# Redesigning a minibinder for a DUF4371 protein

The target was a DUF4371 domain-containing protein from Polyphaga.

Target sequence: MSSDIESFLCNYLQTTHFSIQLDESTLPDNAALLLAYVRFIMNQEINEELLFARTLITDTKGESIFHVLKDYFIEKAIPLSNIISVATDGVPAMVGRYRGFISYLKQNVSGVLAIHCVIHR

Starting minibinder sequence: MSVEEVVRRYQEGENVREIFREFVRSLRREGYSEAEVNLEMHKALVAFTQIVSDRLLKRMIKILKEVLAQ

The two are predicted to dock like this:
Amino acid sequence: MSSDIESFLCNYLQTTHFSIQLDESTLPDNAALLLAYVRFIMNQEINEELLFARTLITDTKGESIFHVLKDYFIEKAIPLSNIISVATDGVPAMVGRYRGFISYLKQNVSGVLAIHCVIHR
Amino acid sequence: MSVEEVVRRYQEGENVREIFREFVRSLRREGYSEAEVNLEMHKALVAFTQIVSDRLLKRMIKILKEVLAQ
Repeated sequence: MSSDIESFLCNYLQTTHFSIQLDESTLPDNAALLLAYVRFIMNQEINEELLFARTLITDTKGESIFHVLKDYFIEKAIPLSNIISVATDGVPAMVGRYRGFISYLKQNVSGVLAIHCVIHR
Repeated sequence: MSVEEVVRRYQEGENVREIFREFVRSLRREGYSEAEVNLEMHKALVAFTQIVSDRLLKRMIKILKEVLAQ
């Protein structure tokens, strides 16, 4: 995503509620890539955009995934509280009760809904 | 009635129009302004973006407008 398009999207996300989907991918050099997609409703139209793609430098544990997300949101001035629901896969790094990404997110966003990964667009 | 409860009742198989009717009536009974009702409705629709197809979500948006007009 170009920086002009990313800036427009991030400014809009500062002012509205949205859903987020997290996926992990493996780069050719075996590095882990965190992908974040957002879904939102604007002018009664359903929109989906890639928000960011960032390398998981330290590890792929749930806490590290959460901090990559949080750091991005802080950097772009997007309130975490604007997240209504989050979709991930069911791996322990995401859904582990105490150290999973979802656990960290729920500690920081009151009432956020955790959704099973959904494949329809 | 909360957004979480709206989603839960949908997933349990309750009729979406009746869920939305009760959701709106509940918020109004609790003293929410129309702007606040609209905001909670928006949050519910945003949650559904990850639960239902876009086609069904467009239908939900239409149903919600009809319910709000009552």

All structures and binding effects here were computed rather than measured, so they may be mistaken.

## Design 1: L39N+D54W

Binder L39, in helix 3, grazed target H17, while D54, in helix 4, formed a salt bridge with target R39 and rested against target I46. The prediction for this pair against the target was unfavorable.

N39 kept the faint contact, and W54 spread over target R39, I46, N47 and E48. Losing the charge pairing probably outweighed the added surface, though neither replacement was tested alone. The starting binder remained the parent sequence.

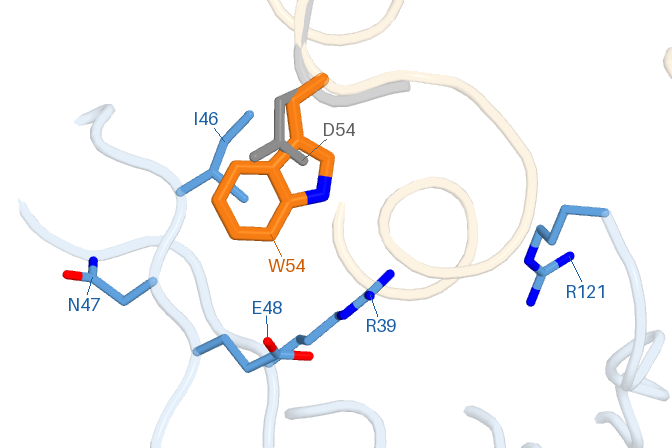
D54W beside target R39, I46, N47 and E48, with the old side chain gray, the new one orange and target residues blue. Dashes in these pictures mark polar contacts in a single prediction; the description keeps to bonds found in a majority of the models.

## Design 2: E4A

Binder E4, in helix 1, lay against target L113. With E4A installed, the binder was predicted to be equivalent, and the replacement was not kept. Alanine scarcely reached the leucine, suggesting that this contact contributed little.

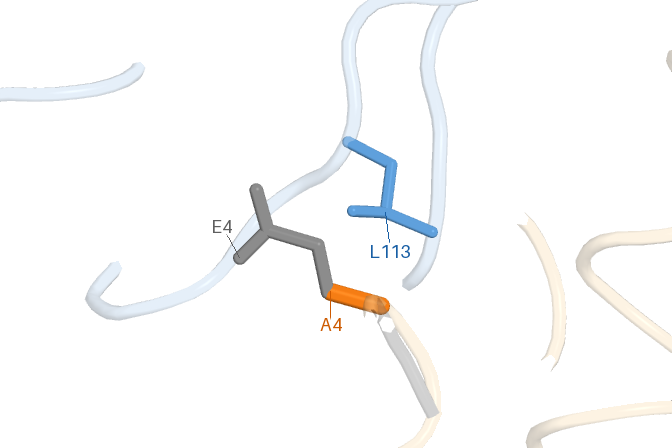
E4A beside target L113.

## Design 3: H42W

Binder H42, in helix 3, leaned on target I41. Benchmarked against the parent sequence, the H42W variant ranked far lower for predicted binding. Tryptophan met the same isoleucine, so the contacts did not explain the drop; the larger ring may have been hard to accommodate.

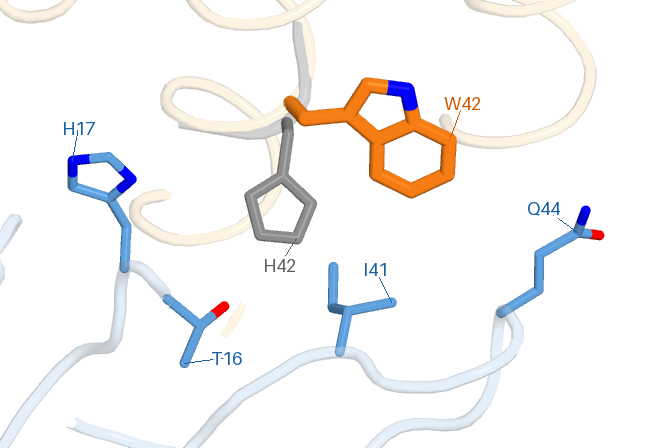
H42W with target T16, H17, I41 and Q44.

## Design 4: L45I+A47I

In binder helix 3, L45 brushed target I41, and A47 lightly touched target S19, I84, S85 and L113. The computed verdict was that the pair made binding much worse.

I45 pressed on target I41, and I47 on target I84, S85 and L113, but the losses included binder V46's backbone hydrogen bond to target S19. The branched side chains may have displaced the helix.

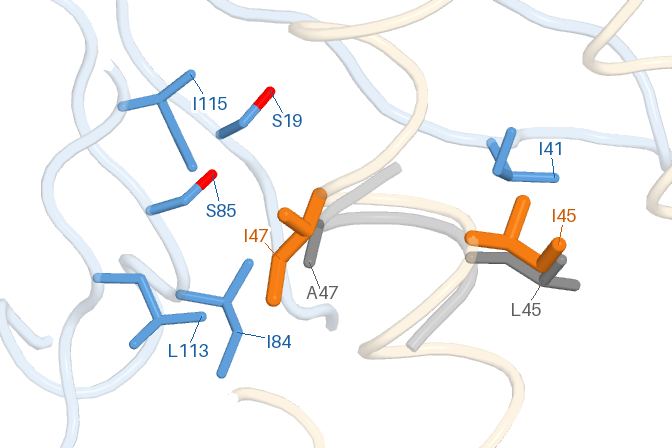
L45I+A47I with target S19, I41, I84, S85 and L113.

## Design 5: V3I+L57Y

Binder V3, in helix 1, skimmed target L113, and L57, in helix 4, sat against target I46. Judged against the parent sequence, V3I+L57Y conferred greatly diminished predicted binding.

I3 stayed marginal. Y57 reached target I41 and I46, while binder D54 and K58 lost their hold on that I46. The bulky tyrosine perhaps pushed its neighbors away, although its effect was not isolated.

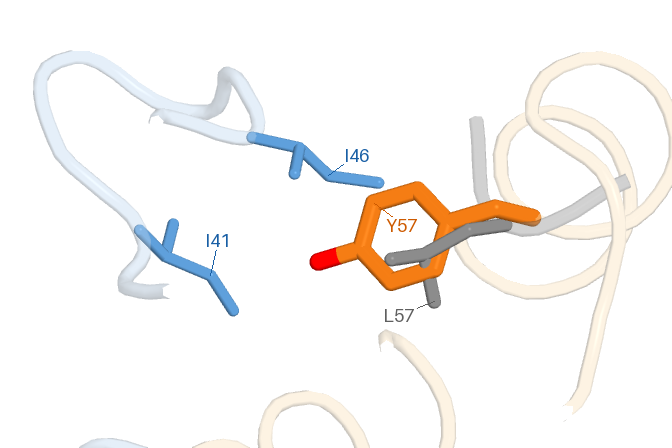
L57Y beside target I41 and I46.

## Design 6: I61E

Binder I61, in helix 4, only just reached target Q44. The I61E variant was one to drop, as it was expected to bind worse.

Glutamate came no closer to engaging that glutamine, and binder K65 lost its hydrogen bond to it. A charge may be poorly suited to a position near the target's hydrophobic I41.

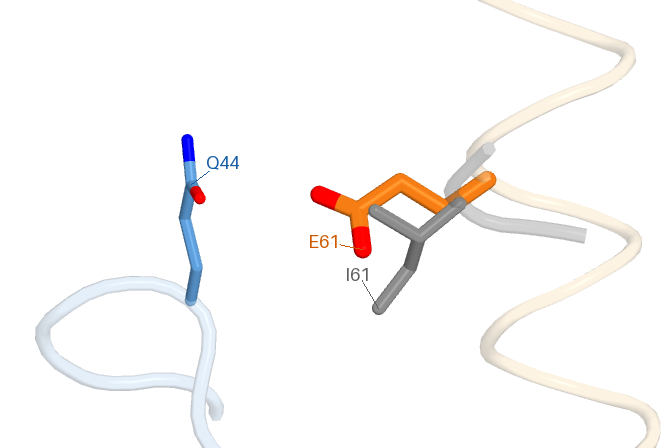
I61E beside target Q44.

## Design 7: T49Q

Binder T49, in helix 3, lay against target R39 and I41, hydrogen-bonded to target S19 and made a backbone hydrogen bond with that R39. For binding to the target, T49Q was computed to be unfavorable.

Glutamine instead contacted target R39, F40 and I46 and bonded to the backbone of target F40 and N47. These bonds apparently did not compensate for the ones threonine had made.

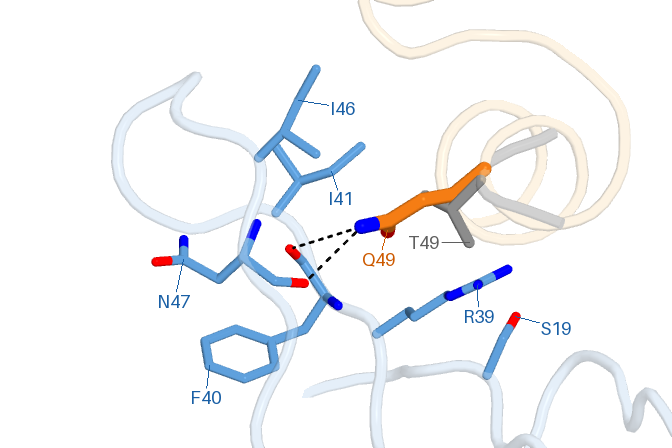
T49Q among target S19, R39, F40, I41, I46 and N47.

## Design 8: H42E+I61M

In the parent sequence, H42 rested on target I41 and I61 grazed target Q44. With both replacements installed, the modelled binder proved about equivalent, so the parent sequence stood.

E42 left target I41 and merely brushed target T16, whereas M61 settled against target Q44. Either both changes mattered little, or a loss cancelled a gain.

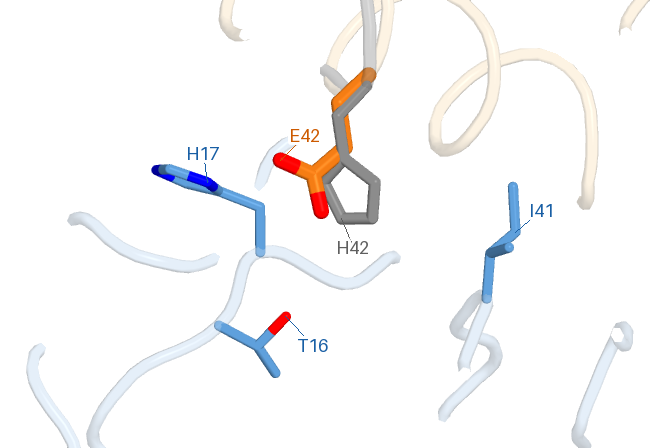
H42E with target T16, H17 and I41.

## Design 9: I61M

Here binder I61, with its slight touch on target Q44, was replaced alone. Compared with the parent sequence, the I61M variant ranked higher for predicted binding and took its place.

M61 nestled against target Q44, and binder H42 gained a hydrogen bond to target T16. The longer, flexible methionine probably spanned a gap that isoleucine could not. By inference, H42E had offset this benefit in design 8.

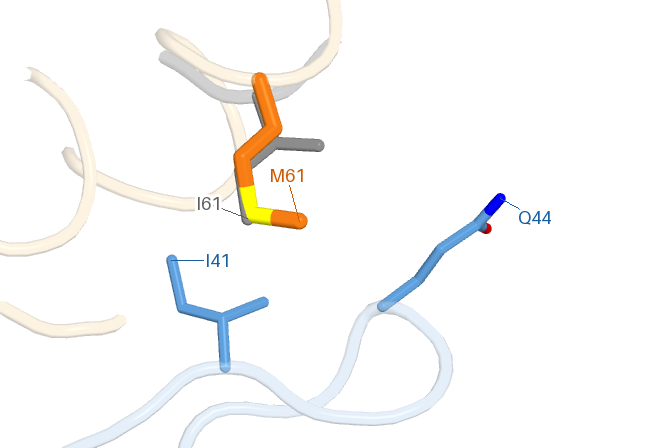
I61M beside target I41 and Q44.

## Design 10: T49G

In the new parent sequence, T49 contacted target R39 and I41 and retained its backbone hydrogen bond to the arginine. The prediction marked T49G as making the binder bind worse.

Glycine preserved that bond but lost the packing, and binder V46's backbone bond to target S19 disappeared. Glycine also tends to destabilize helices. Taken with T49Q, this suggested a need for a compact side chain.

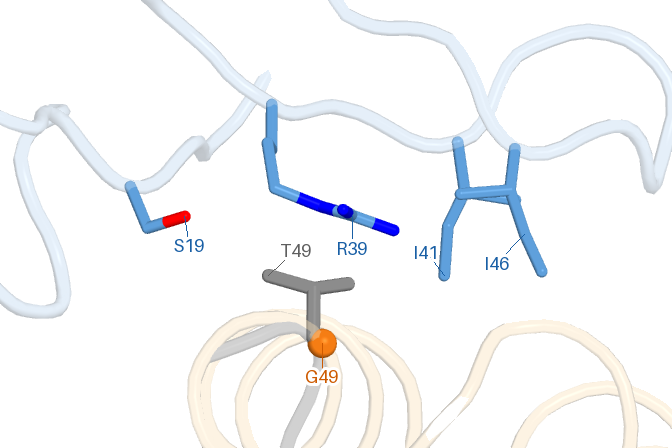
T49G with target S19, R39, I41 and I46.

## Design 11: K65F

Binder K65, in helix 4, hydrogen-bonded to target Q44. Relative to the parent sequence, K65F conferred essentially no change in predicted binding and was set aside. Phenylalanine only skimmed the glutamine, so the lysine's bond was probably dispensable, or was balanced by contacts that shifted around binder T49 and Q50.

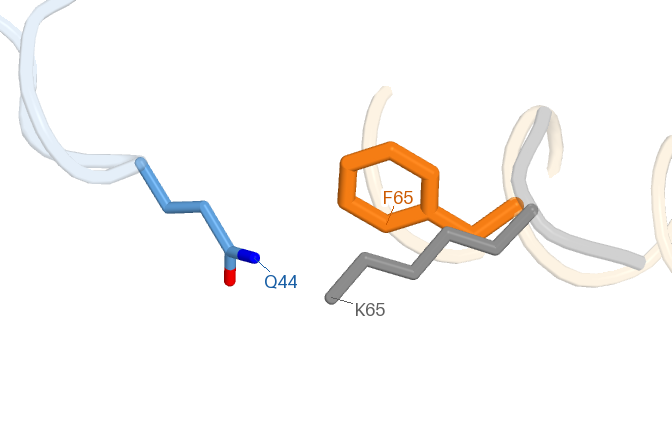
K65F beside target Q44.

## Design 12: L57I+K65Q

Binder L57 leaned on target I46, and binder K65 bonded to target Q44. The L57I+K65Q variant offered neither gain nor loss in the prediction and was not carried forward.

I57 maintained the hydrophobic contact, while Q65 had no lasting partner. Position 57 seemed to tolerate an aliphatic side chain of the same size, and position 65 again looked unimportant.

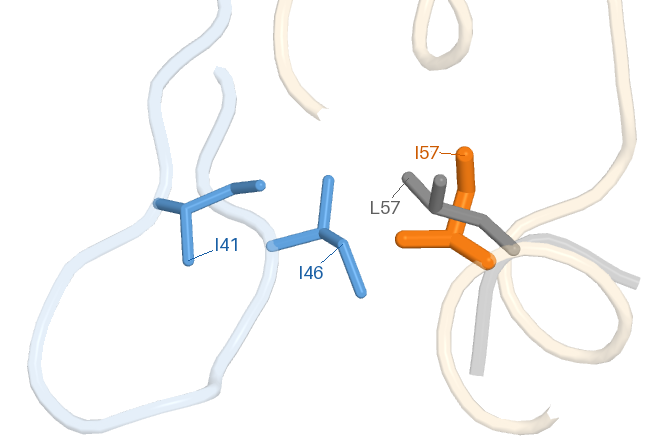
L57I beside target I41 and I46.

## Design 13: M61L

Binder M61 lay snugly against target Q44. The modelled effect of M61L on binding was unfavorable. Leucine hardly reached the glutamine, like isoleucine and glutamate before it, which supported the idea that methionine's length mattered. M61 stayed.

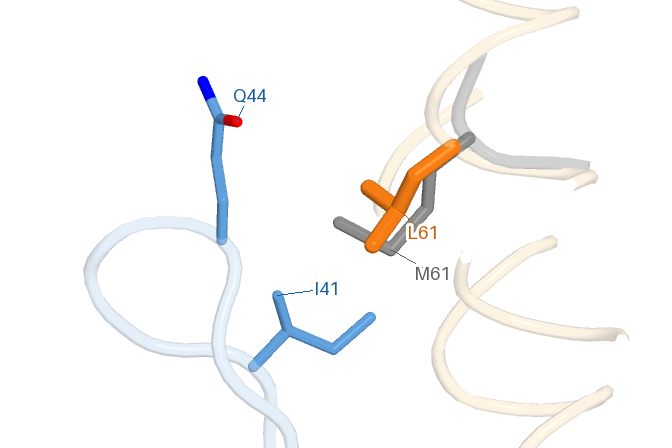
M61L beside target I41 and Q44.

## Design 14: K58Y

Binder K58, in helix 4, rested against target I46. With K58Y installed, the binder was predicted to be superior, and it became the parent sequence.

Tyrosine covered target E45 and I46, hydrogen-bonding to the former and to the backbone of the latter. A broad ring tipped with a hydroxyl likely suited this strand, which offers both nonpolar surface and polar partners.

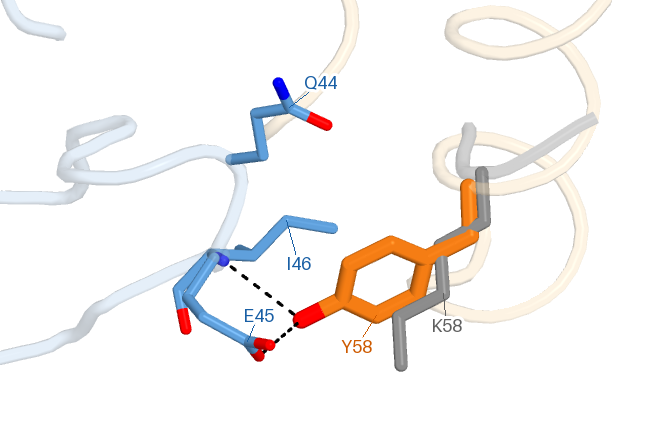
K58Y with target Q44, E45 and I46.

## Design 15: A47Q

Binder A47 made glancing contact with target I84, S85 and L113. Benchmarked against the parent sequence, the A47Q variant ranked far lower for computed binding.

Glutamine hydrogen-bonded to target S85 and pressed on target L113, so the contacts alone did not account for the decline. Both designs that enlarged A47 fared badly, suggesting that helix 3 needed a small residue here to sit close.

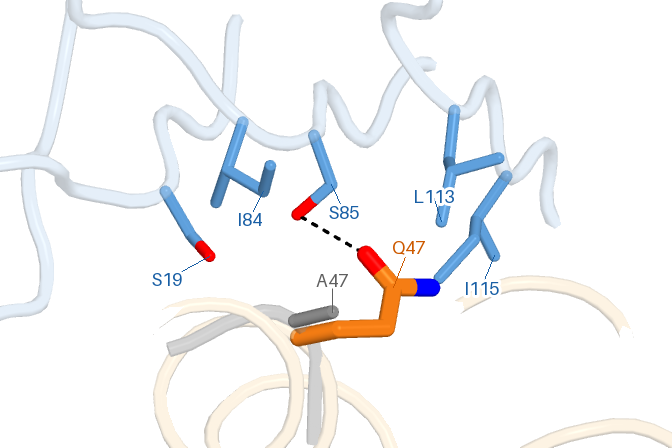
A47Q among target S19, I84, S85, L113 and I115.

## Design 16: Q50L+L64A

Binder Q50, in helix 3, lay against target S19 and hydrogen-bonded to it and to the backbone of target I20. Binder L64, in helix 4, had no persistent target contact. The computed verdict was that the pair improved binding, and both replacements were kept.

L50 fitted against target S19, S85, V86 and A87, while A64 stayed out of contact. Binder V46 regained its backbone bond to target S19, and binder M61 added contacts with target I41 and I46. Leucine plausibly suited this partly hydrophobic strand surface better than a polar amide, but the two effects were not separated.

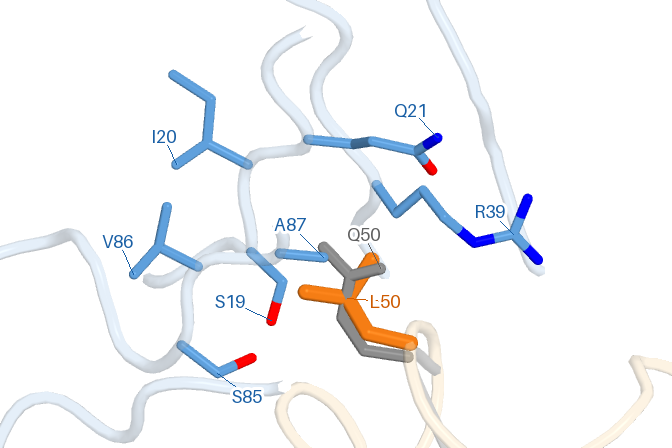
Q50L among target S19, I20, S85, V86 and A87.

## The final binder and what the predictions favor

Design 16 was the best overall. Carrying Q50L+K58Y+I61M+L64A, it was predicted to bind far better than the starting binder, with a confidently modelled interface.

Final sequence: MSVEEVVRRYQEGENVREIFREFVRSLRREGYSEAEVNLEMHKALVAFTLIVSDRLLYRMMKIAKEVLAQ

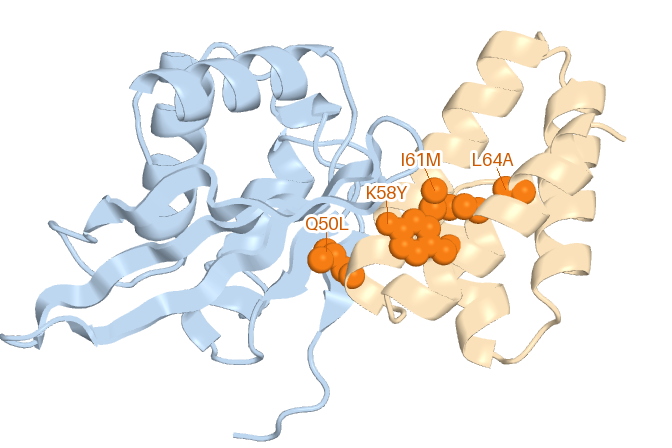
The final complex, with the target pale blue, the binder pale orange and the side chains changed by Q50L+K58Y+I61M+L64A as orange spheres.

The predictions favor a binder that lays helices 3 and 4 against the target's strands and adjoining loops. On helix 3, V46 covers target H17, F18, S19 and I84, and a compact threonine at 49 meets target R39. Leucine at 50 appears to suit target S85, V86 and A87. Alanine at 47 and histidine at 42 are best retained.

On helix 4, they favor aspartate at 54 to pair with target R39, and leucine or isoleucine at 57 against target I46. Tyrosine at 58 suits target E45 and I46, and a long, flexible methionine at 61 reaches target I41, Q44 and I46. Binder positions 4 and 65 appear tolerant.

The predictions argue against bulk at binder positions 42 and 47, glycine or glutamine at 49, and shorter or acidic side chains at 61. Large aromatics at 54 and 57 also look risky, though they were tried only alongside other replacements. Extra contacts often came without better predicted binding, so each should be weighed against the interactions it displaces.